# A nanobody against the helix and strand face of a phosphotransferase IIB component

The surface covered by this nanobody is a largely polar patch on a phosphotransferase system IIB component from Bacillota. It takes in a short helix bearing two glutamates and an asparagine, the loop that follows, an adjoining strand and two glutamines near the N-terminus.

Target sequence: MRQSVGQIVQAVGGKENIIAATHCVTRLRFALKDEGKVDKEALENIDIVKGSFSVNGQFQVVIGQGLVDKVYNEMVEMTGIGRATKQDIKDAAEKN

Starting nanobody: QVQLVESGGGSVQAGGSLRLSCAASGSTSRISPMGWYRQAPGKQRELVAAITRRGTTNYADFVKGRFTISRDNAKNTVYLQMNSLKPEDTAVYYCKAKQRPRDMPYLLESYWGQGTQVTVSS

Backbone model:
């Protein structure tokens, strides 16, 4: 678990590239400073990653039901980025 | 559909080496990550190593440099060189591949091989 979470953070451009992050039932949702830093091939090579896409200024990583909560909790602990709501992510994406 | 066939498993004494191979056939376009998982009796299946078409590798922490994954893209074949084998490496080793569907959905499809037994005796 912890190794895969660290790999996700690296693949989205590192902690410094994350403006804010939240999750839904199946996906992590990121507002990123620069989506061009995303290494999509590295993401697809991570055990727990089932896909990824960009929509409405958010970069989203598909994890799947039942696991995404644990992944998000570990990521918040590891990076210290703070928990965010879906509105927080939308607001962050619009300002960037 | 993608079919995966593993080979190279067997029995070896601790400290020995084995080389696993996995060949993909069928509709193999847009396969990117290929890799190896293992499952010991009573345990959950776990990642060993994975590699992309560009050669980017991902190793589980327990590998600690003992295994090397490599890939021949022309043959759609992935290899796992296993050195310094330990009894705890005893498991069925499964090949896995992820493929992006042609109609561009955001979800990857996963395919598994039938598995090959690796047994390491002390």
């Amino acid at each position: 678990m912890r190794q895969s979470v660290g790999q996700i953070v690296q693949a989205v451009g590192g902690k410094e590239n994350i403006i804010a992050a939240t999750h839904c039932v199946t996906r992590l949702r990121f507002a990123l400073k620069d989506e061009g830093k995303v290494d999509k091939e590295a993401l697809e090579n991570i055990d727990i990653v089932k896909g990824s896409f960009s929509v409405n200024g958010q970069f989203q990583v598909v994890i799947g039901q039942g696991l995404v909560d644990k992944v998000y909790n570990e990521m918040v602990e590891m990076t210290g980025i703070g928990r965010a709501t879906k509105q927080d992510i939308k607001d962050a994406a619009e300002k960037n | 559909q993608v079919q995966l066939v593993e080979s190279g498993g067997g029995s070896v004494q601790a400290g020995g080496s084995l080389r696993l191979s996995c060949a993909a056939s069928g509709s193999t376009s847009r396969i990117s990550p290929m890799g190896w998982y293992r499952q010991a009796p009573g345990k959950q299946r776990e990642l060993v190593a994975a590699i992309t078409r560009r050669g980017t590798t991902n190793y589980a922490d327990f590998v600690k440099g003992r295994f090397t994954i490599s890939r021949d893209n022309a043959k759609n074949t992935v290899y796992l060189q296993m050195n310094s084998l330990k009894p705890e490496d005893t498991a069925v080793y499964y090949c896995k591949a992820k493929q992006r569907p042609r109609d561009m959905p955001y979800l990857l499809e996963s395919y598994w091989g039938q598995g090959t037994q690796v047994t390491v005796s002390s």

Residues are numbered sequentially along each chain, without an antibody numbering scheme. At the outset, the binder's CDR1 and CDR2 lie against target Glu41, Glu44 and Asn45, while CDR2 also reaches target Gln3 and Gln7. CDR3 extends from target Glu44 to Lys50, Phe53 and Val62, and framework residues Tyr37 and Leu47 meet target Asp47.

All structures and effects here are computed rather than measured, and come from comparing how well predicted interfaces score. Each round makes one substitution in the parent, meaning the best design so far.

## The CDR3 strand contact and the base of CDR2

Round 1 tests L108G in CDR3, which is predicted to be very harmful. In the parent, binder Leu108 rests against target Glu44 and Lys50 and forms a main-chain hydrogen bond with Lys50. With glycine, the nanobody has no reliable predicted placement on the target. Glycine can in principle make the same bond, so the likely causes are the loss of side-chain packing and a more flexible loop.

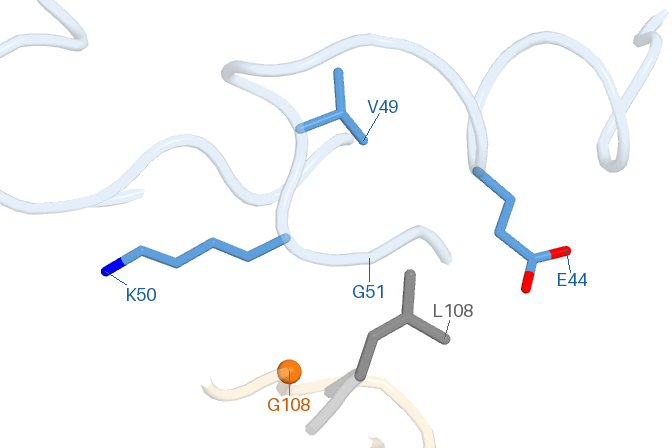
L108G beside target Glu44, Val49, Lys50 and Gly51, with the old side chain in gray, the new residue in orange and target residues in blue. Throughout, dashed lines are the polar contacts of just the one model drawn; some don't hold up in repeat predictions, and the text doesn't count them.

In round 2, L108E also scores far below the parent. The leucine's contacts with target Glu44 and Lys50 again give way to an uncertain binding mode. Glutamate might have paired with Lys50, but it also brings a negative charge close to Glu44 and offers less nonpolar surface, both plausible penalties.

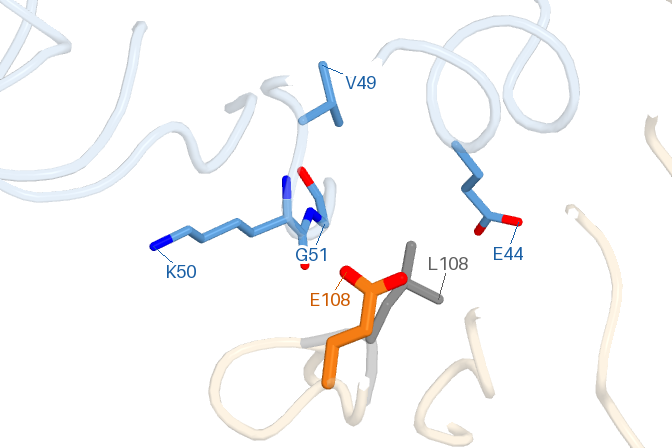
L108E laid onto the earlier design's pose, near target Glu44, Val49, Lys50 and Gly51.

A50V, at the base of CDR2, gives a much poorer predicted binder in round 3. Binder Ala50 only grazes target Asn45, yet the valine variant cannot be docked with confidence. A light contact need not mean spare room, and the two added methyl groups may crowd Asn45 or neighboring binder residues. The starting design remains the parent.

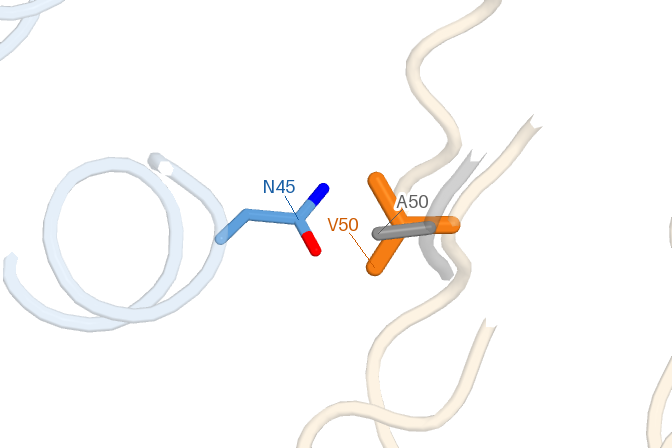
A50V next to target Asn45.

## CDR2 facing the helices

Round 4 introduces T56Q, which is predicted to be helpful. Binder Thr56 makes a hydrogen bond to target Asn45 through the backbone. Glutamine keeps it, adds a hydrogen bond to target Asp39 and lies against Ala42, although binder Thr52 loses its bond to target Glu41. The longer, neutral side chain appears to reach a part of the helix that threonine cannot. T56Q is carried forward.

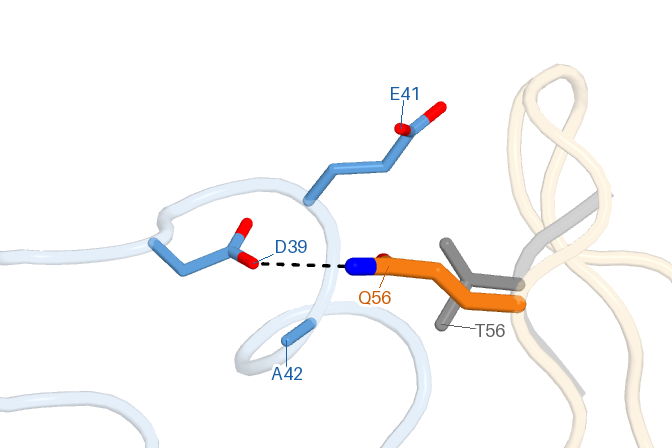
T56Q with target Asp39, Glu41 and Ala42.

Y59R, in round 5, scores about level with the new parent. Both tyrosine and arginine at this binder position make a backbone hydrogen bond to target Gln3. A contact that relies on the main chain would be expected to survive such an exchange, and the arginine finds no additional partner. Tyrosine stays.

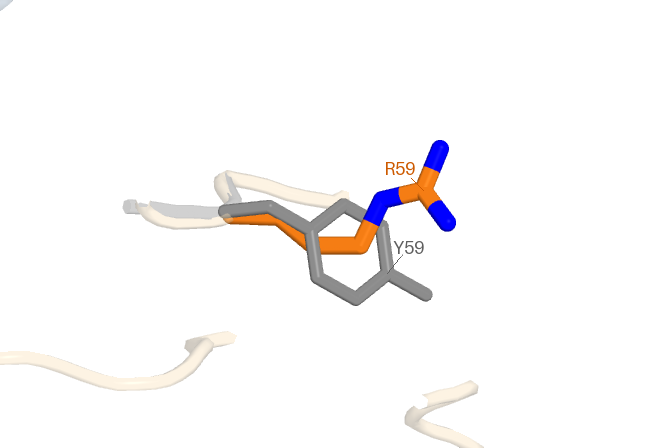
Y59R, with no target residue near enough to be drawn.

Round 6 tries A50T, and the variant scores below the parent. Threonine turns the marginal contact of binder Ala50 with target Asn45 into a hydrogen bond, but this does not yield a net gain. Threonine and valine both branch at the first side-chain carbon, so the two results suggest a site too tight for that shape. The hydroxyl may offset part of the cost, though the two variants have different parents.

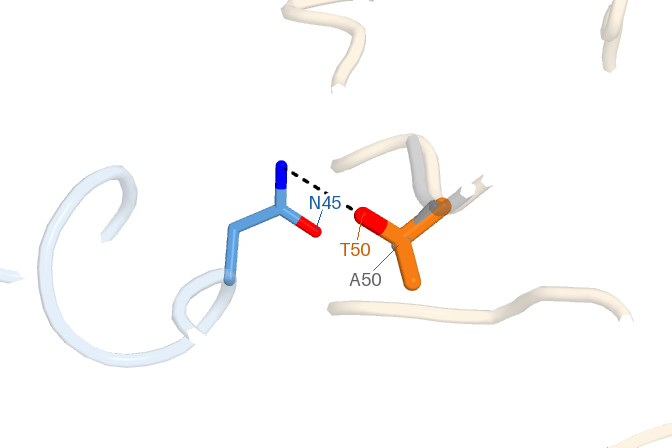
A50T next to target Asn45.

## CDR3 and CDR2 around the glutamates and the strand

In round 7, the CDR3 substitution R100S is predicted to be harmless, though without benefit. Binder Arg100 forms a salt bridge with target Glu44 but also sits near the like charge of Lys40. Serine has no lasting contact with the target, and binder Thr52 recovers its hydrogen bond to Glu41. The exchange may remove an attraction and a repulsion that roughly cancel, or the salt bridge may simply contribute little. Arginine is retained.

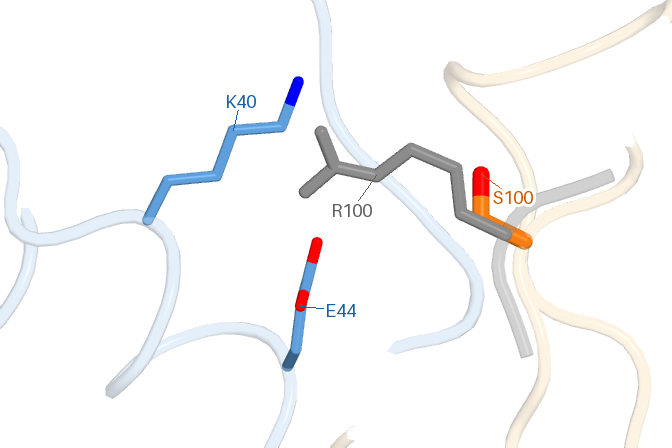
R100S near target Lys40 and Glu44.

L107E scores much the same as the parent in round 8 and is not adopted. Binder Leu107 leans on target Val62, whereas glutamate only brushes Lys50, Gly51 and Val62. Giving up this hydrophobic contact has no evident cost, which suggests that it is peripheral. The same substitution thus fares very differently at the adjacent positions 107 and 108.

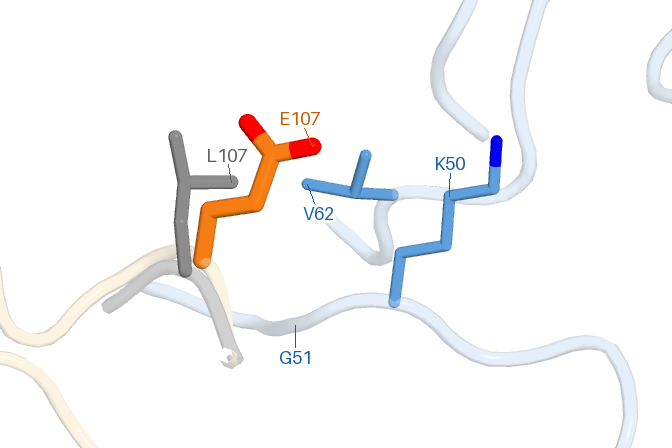
L107E beside target Lys50, Gly51 and Val62.

Round 9 places T52K in CDR2 and produces a far poorer predicted binder. In the parent, binder Thr52 is tucked against target Glu41 and Asn45, and with lysine no dependable complex emerges. A positive charge might seem suited to the nearby Asp39 and Glu41, but the long side chain probably does not fit where threonine lies so close to the helix.

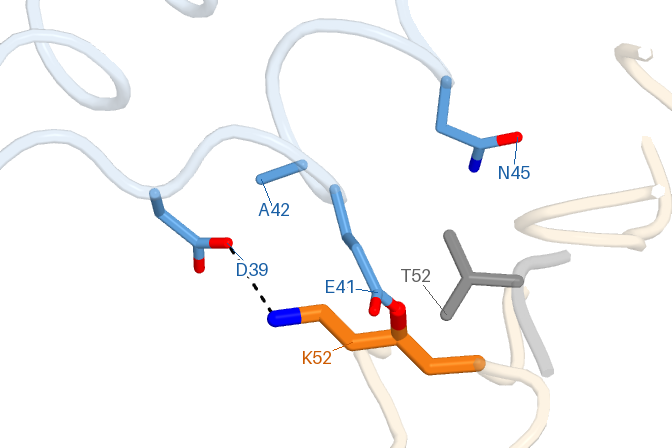
T52K among target Asp39, Glu41, Ala42 and Asn45.

P101L, in CDR3, scores above the parent in round 10. Neither proline nor leucine makes a persistent contact with the target. Elsewhere, binder Thr52 regains its hydrogen bond to target Glu41, and binder Leu108 stops touching target Gly51. These shifts do not clearly explain the gain, since the same Thr52 bond returns with R100S to no advantage. Removing the proline may let the loop settle differently. The parent becomes T56Q/P101L.

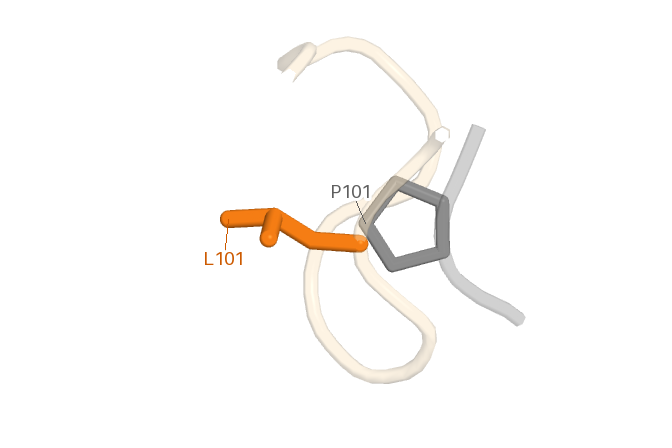
P101L, with no target residue close enough to be shown.

## CDR3 along the target loop and strand

In round 11, K98L is predicted to be severely harmful. Binder Lys98 hydrogen bonds to the backbone of target Glu44, Ile46 and Val49, where the helix runs out into the loop. Leucine makes none of these bonds and hardly reaches Glu44, and a new salt bridge between binder Arg54 and target Asp39 does not compensate. A lysine ammonium group is well suited to a cluster of backbone carbonyls, and this one appears to anchor the interface.

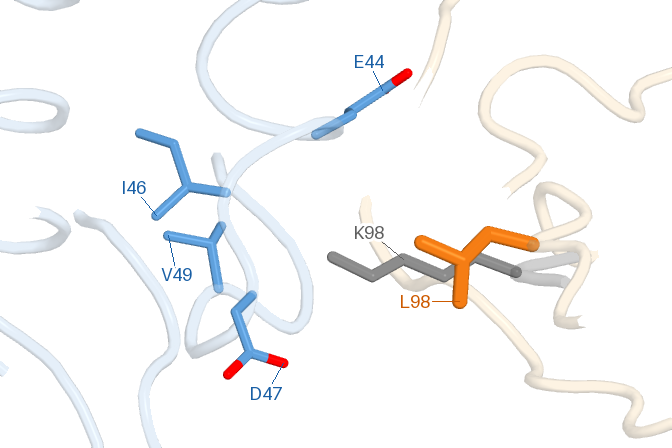
K98L facing target Glu44, Ile46, Asp47 and Val49.

Round 12 makes the conservative substitution L108V, which scores far below the parent. Valine preserves both the main-chain bond and the packing with target Lys50, but it loses the leucine's contact with Glu44. Hydrophobicity and the backbone bond are evidently not enough. The side chain seems to need the length to span from the target's strand to its helix.

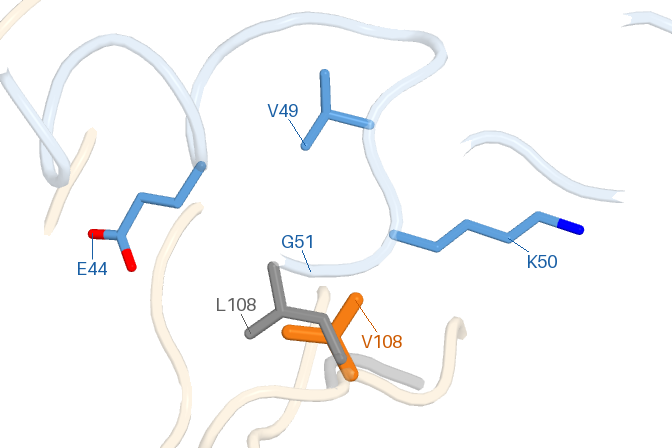
L108V beside target Glu44, Val49, Lys50 and Gly51.

With Y106R in round 13, the nanobody is a poorer predicted binder. Binder Tyr106 pairs with target Ser52 through the main chain and lies against Phe53, and arginine does both as well. The contacts therefore do not account for the decline, although an aromatic ring may fit Phe53 better than a flexible, charged chain. The parent is unchanged.

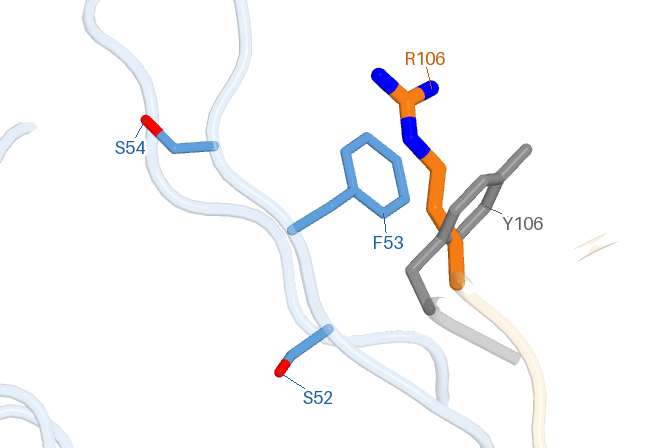
Y106R alongside target Ser52, Phe53 and Ser54.

## The CDR residues around Glu41 and Glu44

R54N, the CDR2 substitution of round 14, is predicted to be essentially neutral and is not kept. Binder Arg54 forms a salt bridge with target Glu41 in the starting design, but in the present parent it only rests against that residue. Asparagine does the same, so the positive charge appears dispensable here.

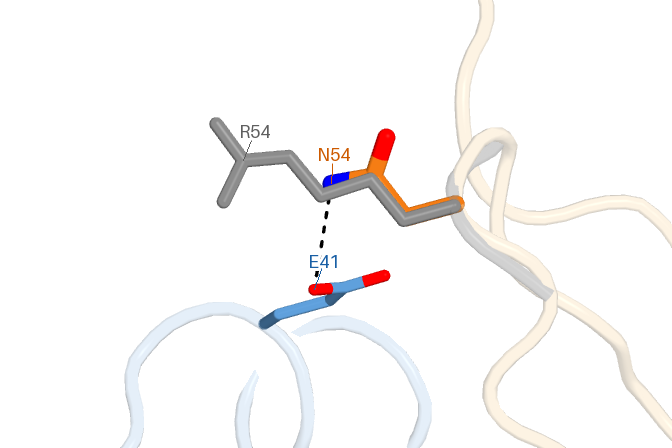
R54N next to target Glu41.

Round 15 brings P33V into CDR1, and the result is a better predicted binder. Valine sits against target Glu44 and Asn45, just as binder Pro33 does, so no new partner explains the improvement. It may fill the space against the helix more closely, or relieve the constraint that proline places on the backbone. The parent is now P33V/T56Q/P101L.

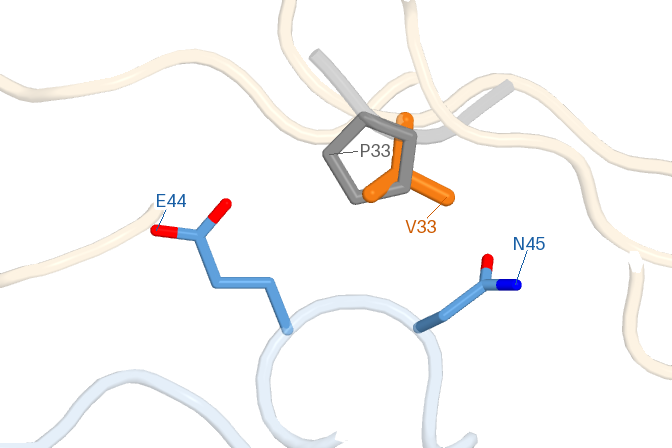
P33V against target Glu44 and Asn45.

In round 16, L108R is predicted to be harmful. Arginine keeps the main-chain bond with target Lys50 but trades the leucine's packing for a salt bridge with Glu44. Binder Arg100 loses its own salt bridge to that glutamate, while binder Ser32 gains a hydrogen bond to it. One ion pair thus replaces another at the expense of packing. Arginine's reach and its attraction to Glu44 may explain why the loss is milder than with glycine, glutamate or valine.

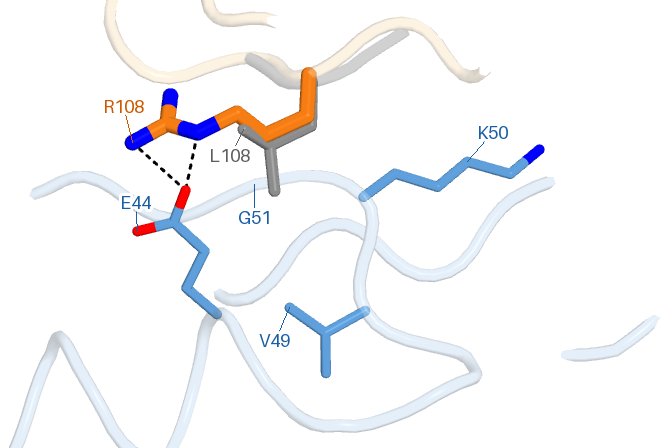
L108R with target Glu44, Val49, Lys50 and Gly51.

R100N scores on a par with the parent in round 17 and is not carried forward. The salt bridge from binder Arg100 to target Glu44 becomes a neutral hydrogen bond, and binder Ser32 also bonds to Glu44. Together with R100S, this suggests that the salt bridge offers little net benefit.

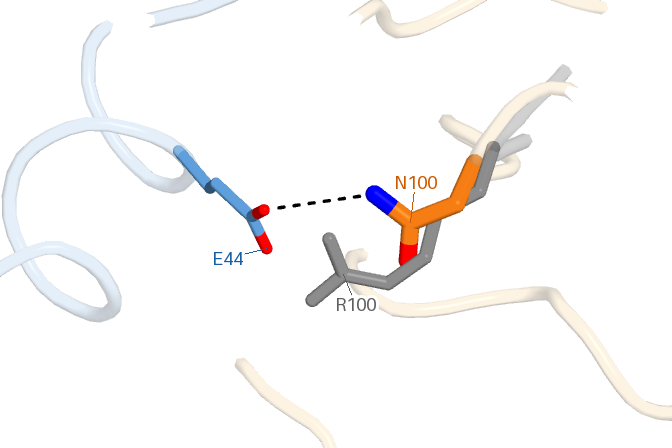
R100N near target Glu44.

## The complete interface

The best design is P33V/T56Q/P101L, which scores far above the starting nanobody and has a confidently predicted interface.

Final nanobody: QVQLVESGGGSVQAGGSLRLSCAASGSTSRISVMGWYRQAPGKQRELVAAITRRGQTNYADFVKGRFTISRDNAKNTVYLQMNSLKPEDTAVYYCKAKQRLRDMPYLLESYWGQGTQVTVSS

In this model, binder Gln56 lies against target Glu41 and Ala42 and hydrogen bonds to the Ala42 backbone, while keeping its backbone bond with Asn45. Its earlier bond to Asp39 is absent, so coverage of the helix may matter more than any one partner.

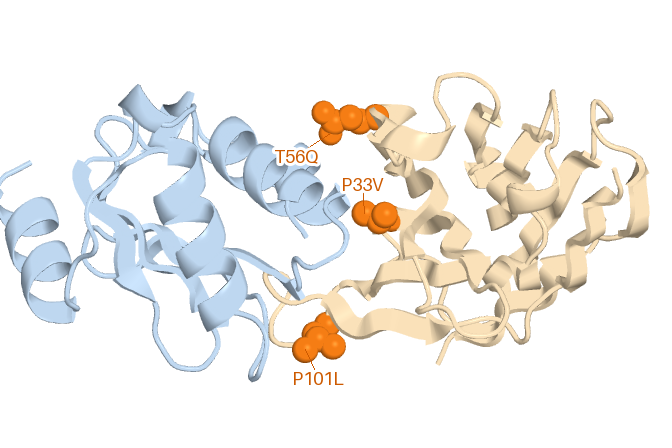
The whole final complex, with the target in pale blue, the binder in pale orange and side chains that differ from the start as orange spheres.

## What the predictions favor

Two CDR3 residues appear to carry much of the interface. The predictions favor lysine at binder position 98, donating hydrogen bonds to the backbone of target Glu44, Ile46 and Val49. At position 108 they favor leucine, a nonpolar side chain long enough to cover both Glu44 and Lys50. Further along the target strand, tyrosine is preferred to arginine at binder position 106, against Phe53.

Against the target helix, the models favor alanine at binder position 50, a compact threonine at 52, valine at 33 and the longer, neutral glutamine at 56. Leucine is preferred to proline at 101, apparently for an indirect reason. Binder positions 54, 59, 100 and 107 tolerate the substitutions tried. The contacts of binder Tyr37 and Leu47 with target Asp47, and of binder Asn58 and Asp61 with the N-terminal glutamines, persist but remain untested.

The changes to avoid are branched side chains at binder position 50, lysine at 52, loss of the amine at 98, and shorter or charged residues at 108. Although the patch is acidic, none of the added positive charges improves predicted binding. The models instead favor a close fit to the helix and hydrogen bonds to the target's backbone.